# Shaping a minibinder against an Ltp family lipoprotein

A tyrosine set between a glutamine and a nearby pair of methionines marks this site on an Ltp family lipoprotein from Pseudomonadota, offering both hydrogen-bonding and greasy surfaces. Our binder is a helical protein of 84 residues. All structures and binding effects here are model predictions, and experiments might show something different.

Target sequence: MSRIDYGDISMKFMKIVVTTFLFVSASTWAGDLTGPQNNAARTAKQYLSMSGFSRDGLIQQLSSDAGDGFEISDATVAVDSLNVDWNHQAVKSAKQYLSMMGFSCKGLINQLSSSSGDQFTVEQATHGAKQSGGC

Starting binder: MSKEEEREEAKKILFRFIDYMLDRYLKRGGLGNMFNPESIKELKEKLENKVEELMKNYKGLDEEDLEEIFEELFEFFKEEIKKQ

Computed backbone of the complex, before any changes:
Amino acid sequence: MSRIDYGDISMKFMKIVVTTFLFVSASTWAGDLTGPQNNAARTAKQYLSMSGFSRDGLIQQLSSDAGDGFEISDATVAVDSLNVDWNHQAVKSAKQYLSMMGFSCKGLINQLSSSSGDQFTVEQATHGAKQSGGC
Amino acid sequence: MSKEEEREEAKKILFRFIDYMLDRYLKRGGLGNMFNPESIKELKEKLENKVEELMKNYKGLDEEDLEEIFEELFEFFKEEIKKQ
């Protein structure tokens, strides 16, 4: 008794269904990210897995010529789509700074919130400095 | 994407992340007065070499692998900073 190779048939059927669905239904992207925005979101997730970032700092990293070169509007939509806990990111960033060097409470808040530093809001930076033990 | 293409993409993101770390901690951060451009270039080369060494220990380079590589890279970075 011969059996059909379910794995091969299922894989080919899946590819056909996915391709047809993408060509026929614009609704798969309605409320979804565009191609460039999806790429920016994937890259943003990689950065967030490696370091703490503020919202504006992550958008800047994604959109700068020295970084990944995404359009700023695409990077913004992508970062906002991730629903990041920016207070937690401020804690992560504060801990990373404290693991490398000493800071006063005010110095750490300034490093986290400065436009030339990490660009957290003052409220986020204060939360991060307190929860990391820097205040 | 082939395994080779995946590894090259991962290496690119890790190298861009090296530039980010150097900018964040040295150029913008409180460690900037410890380093000049020549010392930053030497540190960057050490970090790049460390990335390539670390990548040899991983067959896949998924998000969890990149997080582990970064943790080791960041510890290496901290040790190199302490030598100053």
């Amino acid at each position: 008794m011969s059996r059909i190779d379910y794995g091969d048939i299922s894989m080919k059927f899946m590819k056909i269904v996915v391709t047809t669905f993408l060509f026929v239904s614009a609704s798969t992207w309605a409320g979804d990210l565009t191609g460039p925005q999806n790429n920016a979101a994937r890259t943003a997730k990689q950065y967030l897995s490696m370091s703490g970032f503020s919202r504006d700092g992550l958008i800047q990293q994604l959109s700068s010529d020295a970084g990944d070169g995404f359009e700023i509007s695409d990077a913004t939509v992508a970062v906002d789509s991730l629903n990041v806990d920016w207070n937690h990111q401020a804690v992560k960033s504060a801990k990373q700074y404290l693991s490398m060097m000493g800071f006063s409470c005010k110095g750490l808040i300034n490093q986290l919130s400065s436009s030339s530093g990490d660009q957290f809001t003052v409220e986020q930076a204060t939360h991060g400095a307190k929860q990391s033990g820097g205040c | 994407m082939s395994k080779e293409e995946e590894r090259e993409e991962a290496k690119k993101i890790l190298f861009r992340f090296i530039d980010y770390m150097l900018d964040r901690y040295l150029k913008r951060g409180g460690l900037g007065n410890m380093f000049n451009p020549e010392s930053i270039k030497e540190l960057k080369e050490k970090l790049e070499n460390k990335v390539e060494e670390l990548m040899k220990n991983y067959k896949g380079l998924d998000e969890e692998d990149l997080e582990e590589i970064f943790e080791e890279l960041f510890e290496f970075f901290k040790e190199e900073i302490k030598k100053q």

Mutations are always in the binder, and each trial is made from, and compared with, the best design so far.

## Trial 1

Q: What does Y25W+F74I do to helices 1 and 3?

A: The pair is computed to be unfavorable. W25 still rests on target Y97 and M100 but lacks the tyrosine's hydrogen bond to Q96. I74 keeps target M100 and loses Q96, while binder R24 loses hydrogen bonds to target S51 and S93. Neither mutation can be blamed alone.

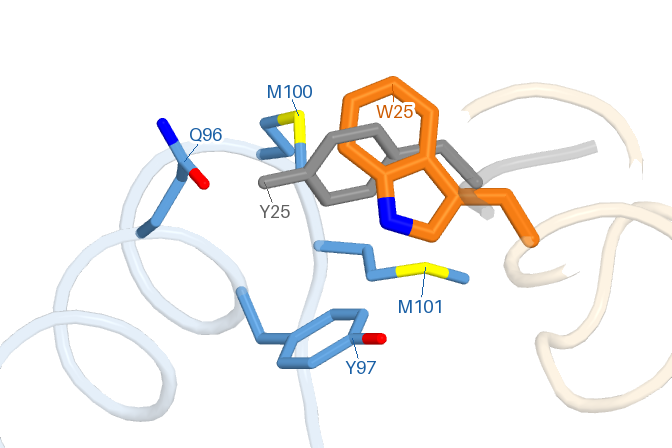
Y25W beside target Q96, Y97, M100 and M101, with the old side chain gray, the new one orange and target residues blue. The close-ups each come from a single predicted structure, whose polar contacts are dashed; the discussion ignores those that don't recur across predictions.

## Trial 2

Q: How does R24F fare in helix 1?

A: It is computed to be strongly unfavorable, and no reliable bound arrangement emerges. R24 lies against target Y97, hydrogen-bonds to S51, S93, Q96 and Y97, and forms a salt bridge with D118. A rigid, uncharged ring probably suits this polar pocket poorly.

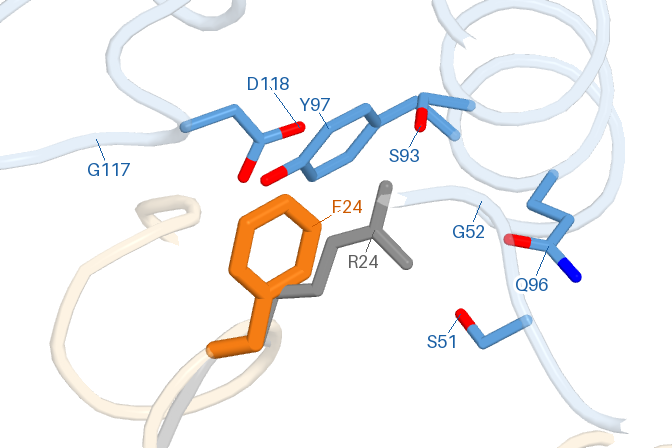
R24F, laid onto the earlier pose, among target S51, S93, Q96, Y97 and D118.

## Trial 3

Q: What follows from Y25E?

A: The change is computed to be highly unfavorable. E25 retains only target M100, giving up Y97 and the bond to Q96, and binder R24 again loses target S51 and S93. A negative charge likely makes a poor substitute for a ring on this largely nonpolar patch.

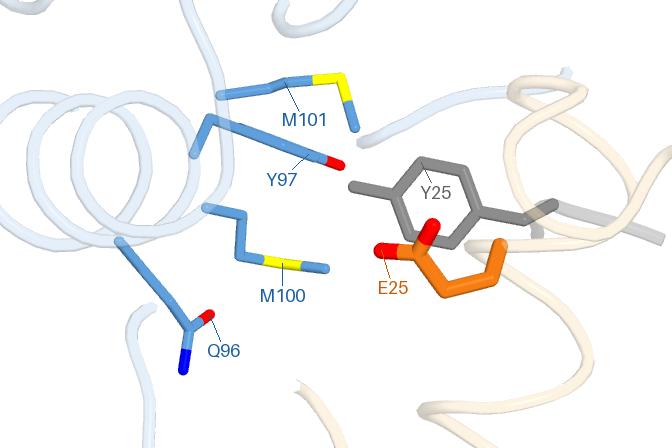
Y25E near target Q96, Y97 and M100.

## Trial 4

Q: And L31E, in the loop after helix 1?

A: This is computed to be about neutral. L31 leans on target M101, whereas E31 finds no lasting partner, suggesting that the leucine's contact contributes little.

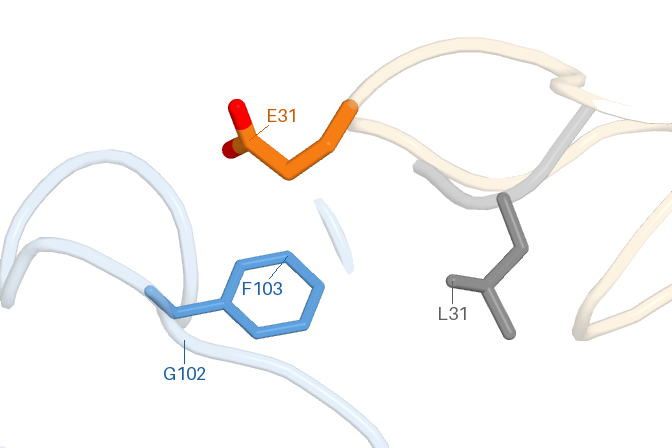
L31E near target G102 and F103, with the old binder laid onto the new pose.

## Trial 5

Q: What happens with R24V?

A: Valine is computed to be unfavorable. It still touches target Y97, but the hydrogen bonds and the salt bridge to D118 disappear. It does less harm than phenylalanine, perhaps because a small side chain is easier to accommodate.

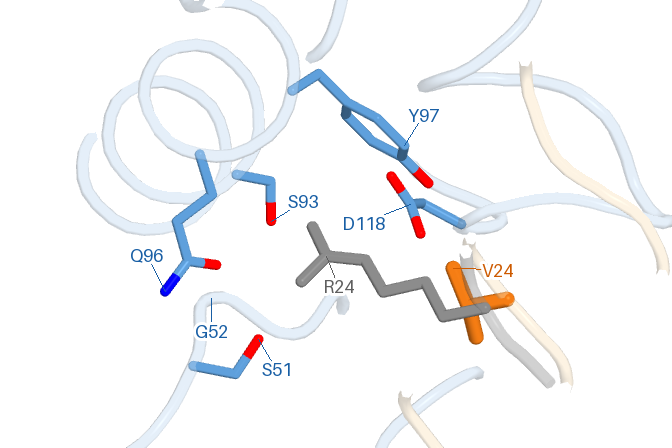
R24V among target S51, S93, Q96, Y97 and D118.

## Trial 6

Q: How does L31W compare?

A: The computed outcome is essentially unchanged. W31 meets target M101 as leucine does, and binder F74 loses touch with target Q96. Extra bulk in this loop seems to earn nothing.

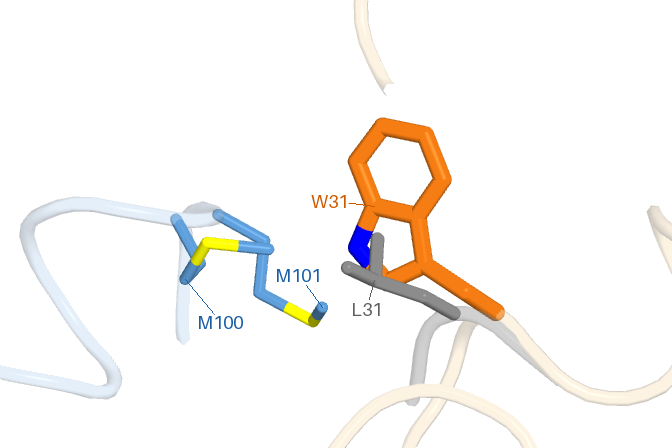
L31W beside target M100 and M101.

## Trial 7

Q: What comes of R24K+R28K, both in helix 1?

A: Together they are computed to be favorable, and both are carried forward. K24 keeps target Y97, the hydrogen bond to S93 and the salt bridge to D118, shedding arginine's other bonds. K28 retains its backbone bond to target Q111 and now lies against S116, but loses its links to G117 and D118.

The contacts do not explain the gain or show which lysine provides it. Still, a long, positive side chain appears to be the common requirement at binder position 24.

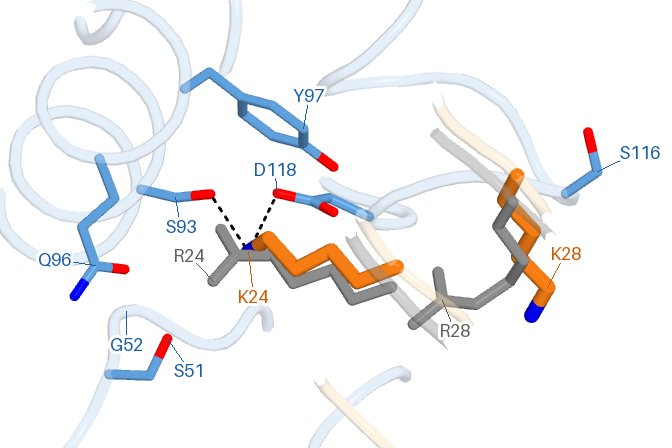
R24K+R28K near target S93, Y97, S116 and D118.

## Trial 8

Q: What does L66Y do in helix 3?

A: Tyrosine is computed to be favorable and joins the best design so far. L66 reaches only target Q46, while Y66 covers both Q46 and M50. Binder L14 now meets target M50 too. The broad ring plausibly helps enclose the methionine's greasy side chain.

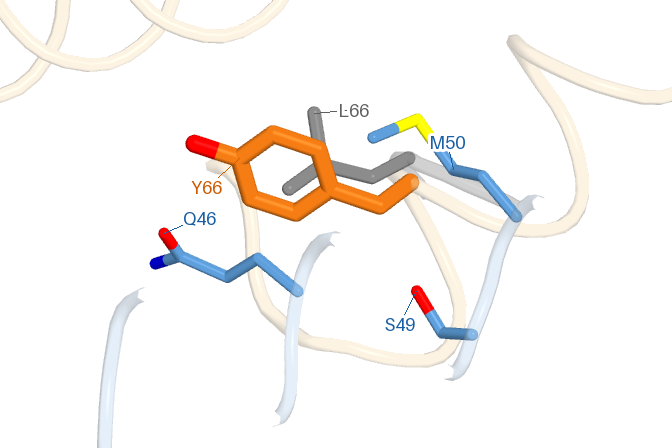
L66Y beside target Q46, S49 and M50.

## Trial 9

Q: What is the effect of Y25N+K78R?

A: This combination is computed to be unfavorable. Binder Y25 now spans target Q96, Y97 and M100, but the short N25 reaches only M100. In helix 3, R78 keeps target M100 and loses the lysine's contact with S99. Removing the ring is a plausible cause, though the two effects cannot be separated.

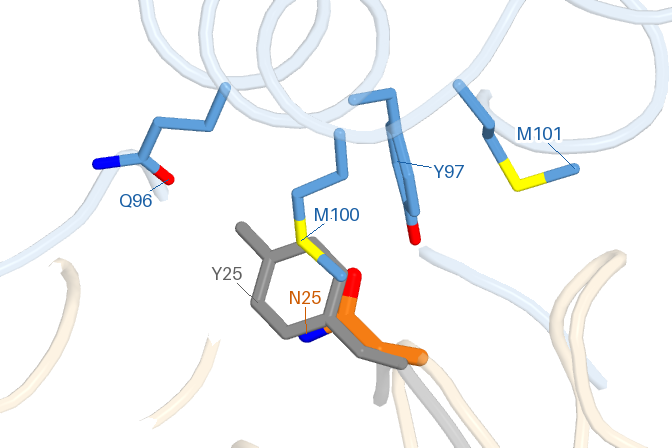
Y25N near target Q96, Y97 and M100.

## Trial 10

Q: How does Y20H turn out in helix 1?

A: It is computed to make little difference. Y20 lies against target F53 and Q61, and the smaller histidine ring keeps only F53. The Q61 contact appears dispensable.

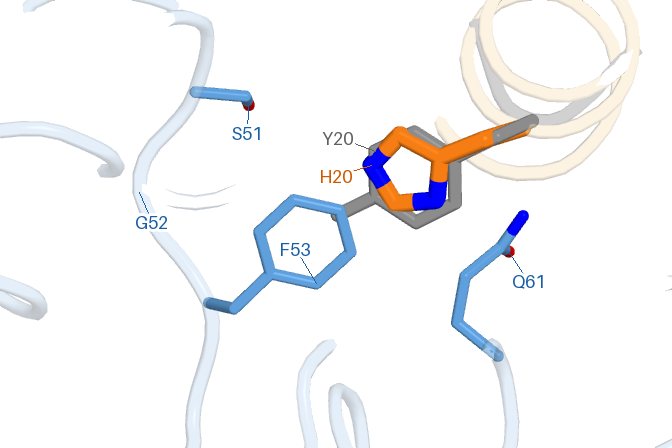
Y20H beside target F53 and Q61.

## Trial 11

Q: What about E67Y+F70L in helix 3?

A: The pair is computed to be strongly unfavorable. E67 only grazes target S49, whereas Y67 presses on Q46 and S49. L70 keeps phenylalanine's contact with target M50 and adds Q46. But the binder shifts, and its I13, L14 and E63 lose target Y47, M50 and K45, respectively. The local gains may come at the expense of the wider fit.

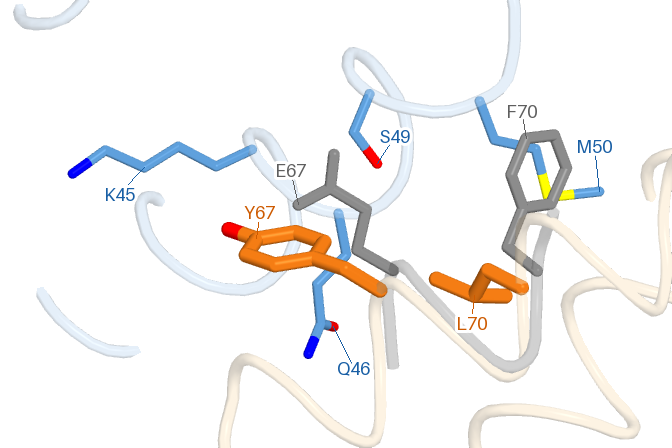
E67Y+F70L near target Q46, S49 and M50, with the old binder laid onto the new pose.

## Trial 12

Q: Where does L14F+L31Y leave us?

A: The result is computed to be roughly neutral. F14, in helix 1, rests on target M50 as leucine does. Y31 keeps target M101, adds M100 and hydrogen-bonds to its backbone, yet the added contacts bring no net gain.

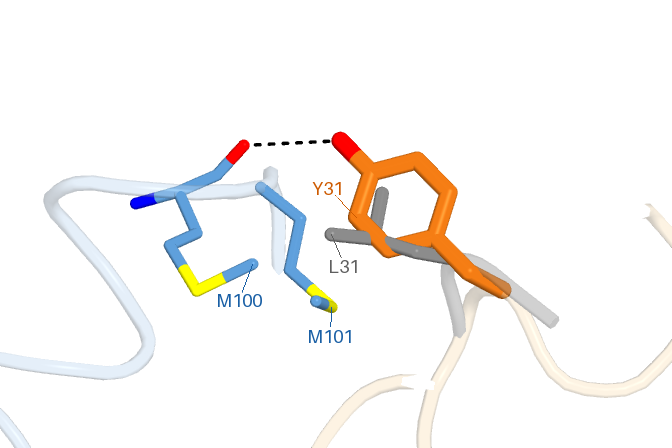
L31Y beside target M100 and M101.

## Trial 13

Q: What does Y25L bring?

A: Leucine is computed to be unfavorable. It preserves contact with target Y97 and M100 but not Q96, which binder K24 now hydrogen-bonds instead. Greasiness alone seems insufficient here, and the flat shape of a ring may matter.

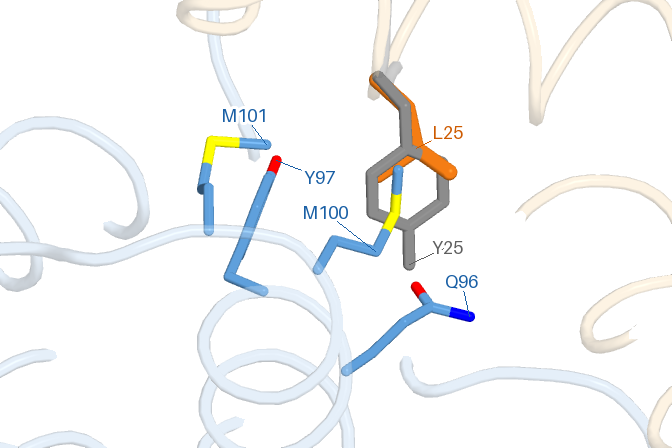
Y25L near target Q96, Y97 and M100.

## Trial 14

Q: How does Y20L+E67Q perform?

A: It is computed to be markedly unfavorable. L20 still meets target F53 and Q61, and Q67 brushes S49 just as glutamate does, so the contacts leave the drop unexplained. Either the ring at binder position 20 or the charge at 67 could matter.

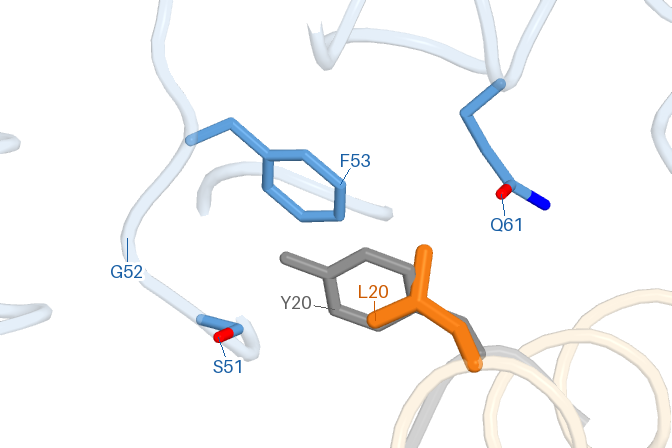
Y20L beside target F53 and Q61.

## Trial 15

Q: What results from Y25F+L31Q?

A: The two are computed to be about neutral. F25 covers target Q96, Y97 and M100 as tyrosine does, while Q31 lets go of M101. Since binder position 31 has been tolerant throughout, this suggests that the ring at 25 matters more than its hydroxyl.

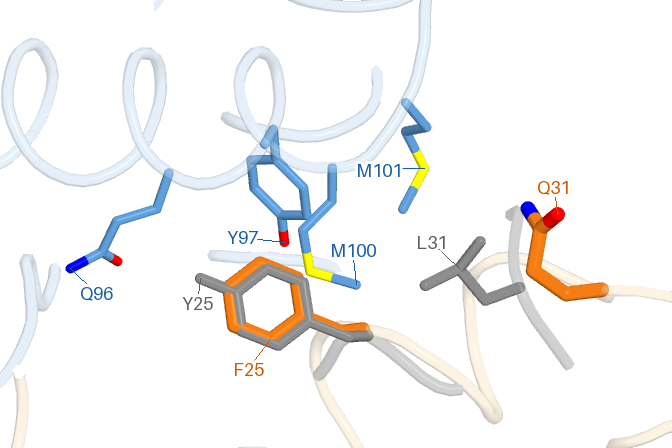
Y25F+L31Q near target Q96, Y97, M100 and M101.

## Trial 16

Q: What does G29A+E63L do to helices 1 and 3?

A: The pair is computed to be favorable and is kept. G29 hardly reaches target Q111, while A29 sets a methyl group against M101. L63 keeps glutamate's contact with target K45 and adds Q46. Better nonpolar packing and alanine's preference for helices could both help, but neither mutation is tested alone.

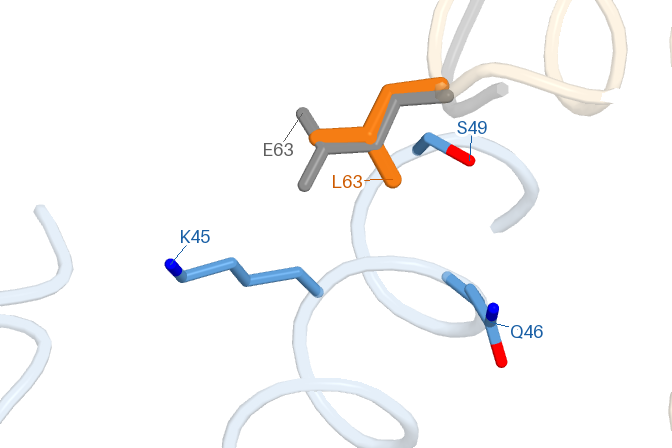
E63L beside target K45, Q46 and S49.

## What this target wants from a binder

The best design overall carries R24K+R28K+G29A+E63L+L66Y. It is computed to be far more favorable than the start, with a confidently predicted interface.

Final binder: MSKEEEREEAKKILFRFIDYMLDKYLKKAGLGNMFNPESIKELKEKLENKVEELMKNYKGLDLEDYEEIFEELFEFFKEEIKKQ

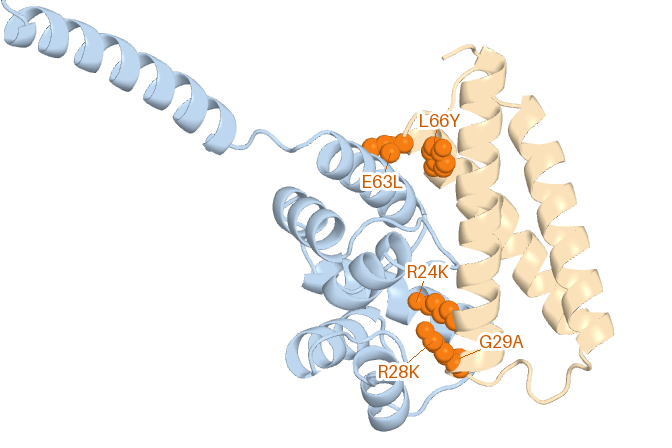
The final complex, with the target pale blue, the binder pale orange and side chains that differ from the start as orange spheres.

The predictions favor a long, positive side chain at binder position 24, reaching past target Y97 to S93 and D118, and a tyrosine or phenylalanine at 25, lying over target Y97 and M100. They favor tyrosine at binder position 66, against target Q46 and M50. Lysines at 24 and 28 are favored as a pair, as are alanine at 29 and leucine at 63.

Binder F17 and F70 also cover target M50, binder F74, F77 and K78 surround target M100, and binder R16 pairs with target D68, though none is varied alone. Binder position 20 accepts tyrosine or histidine against target F53, and 31 tolerates every replacement tried.

The predictions argue against nonpolar residues at binder position 24, against non-aromatic ones at 25, especially glutamate, and against the combinations Y25W+F74I, E67Y+F70L and Y20L+E67Q.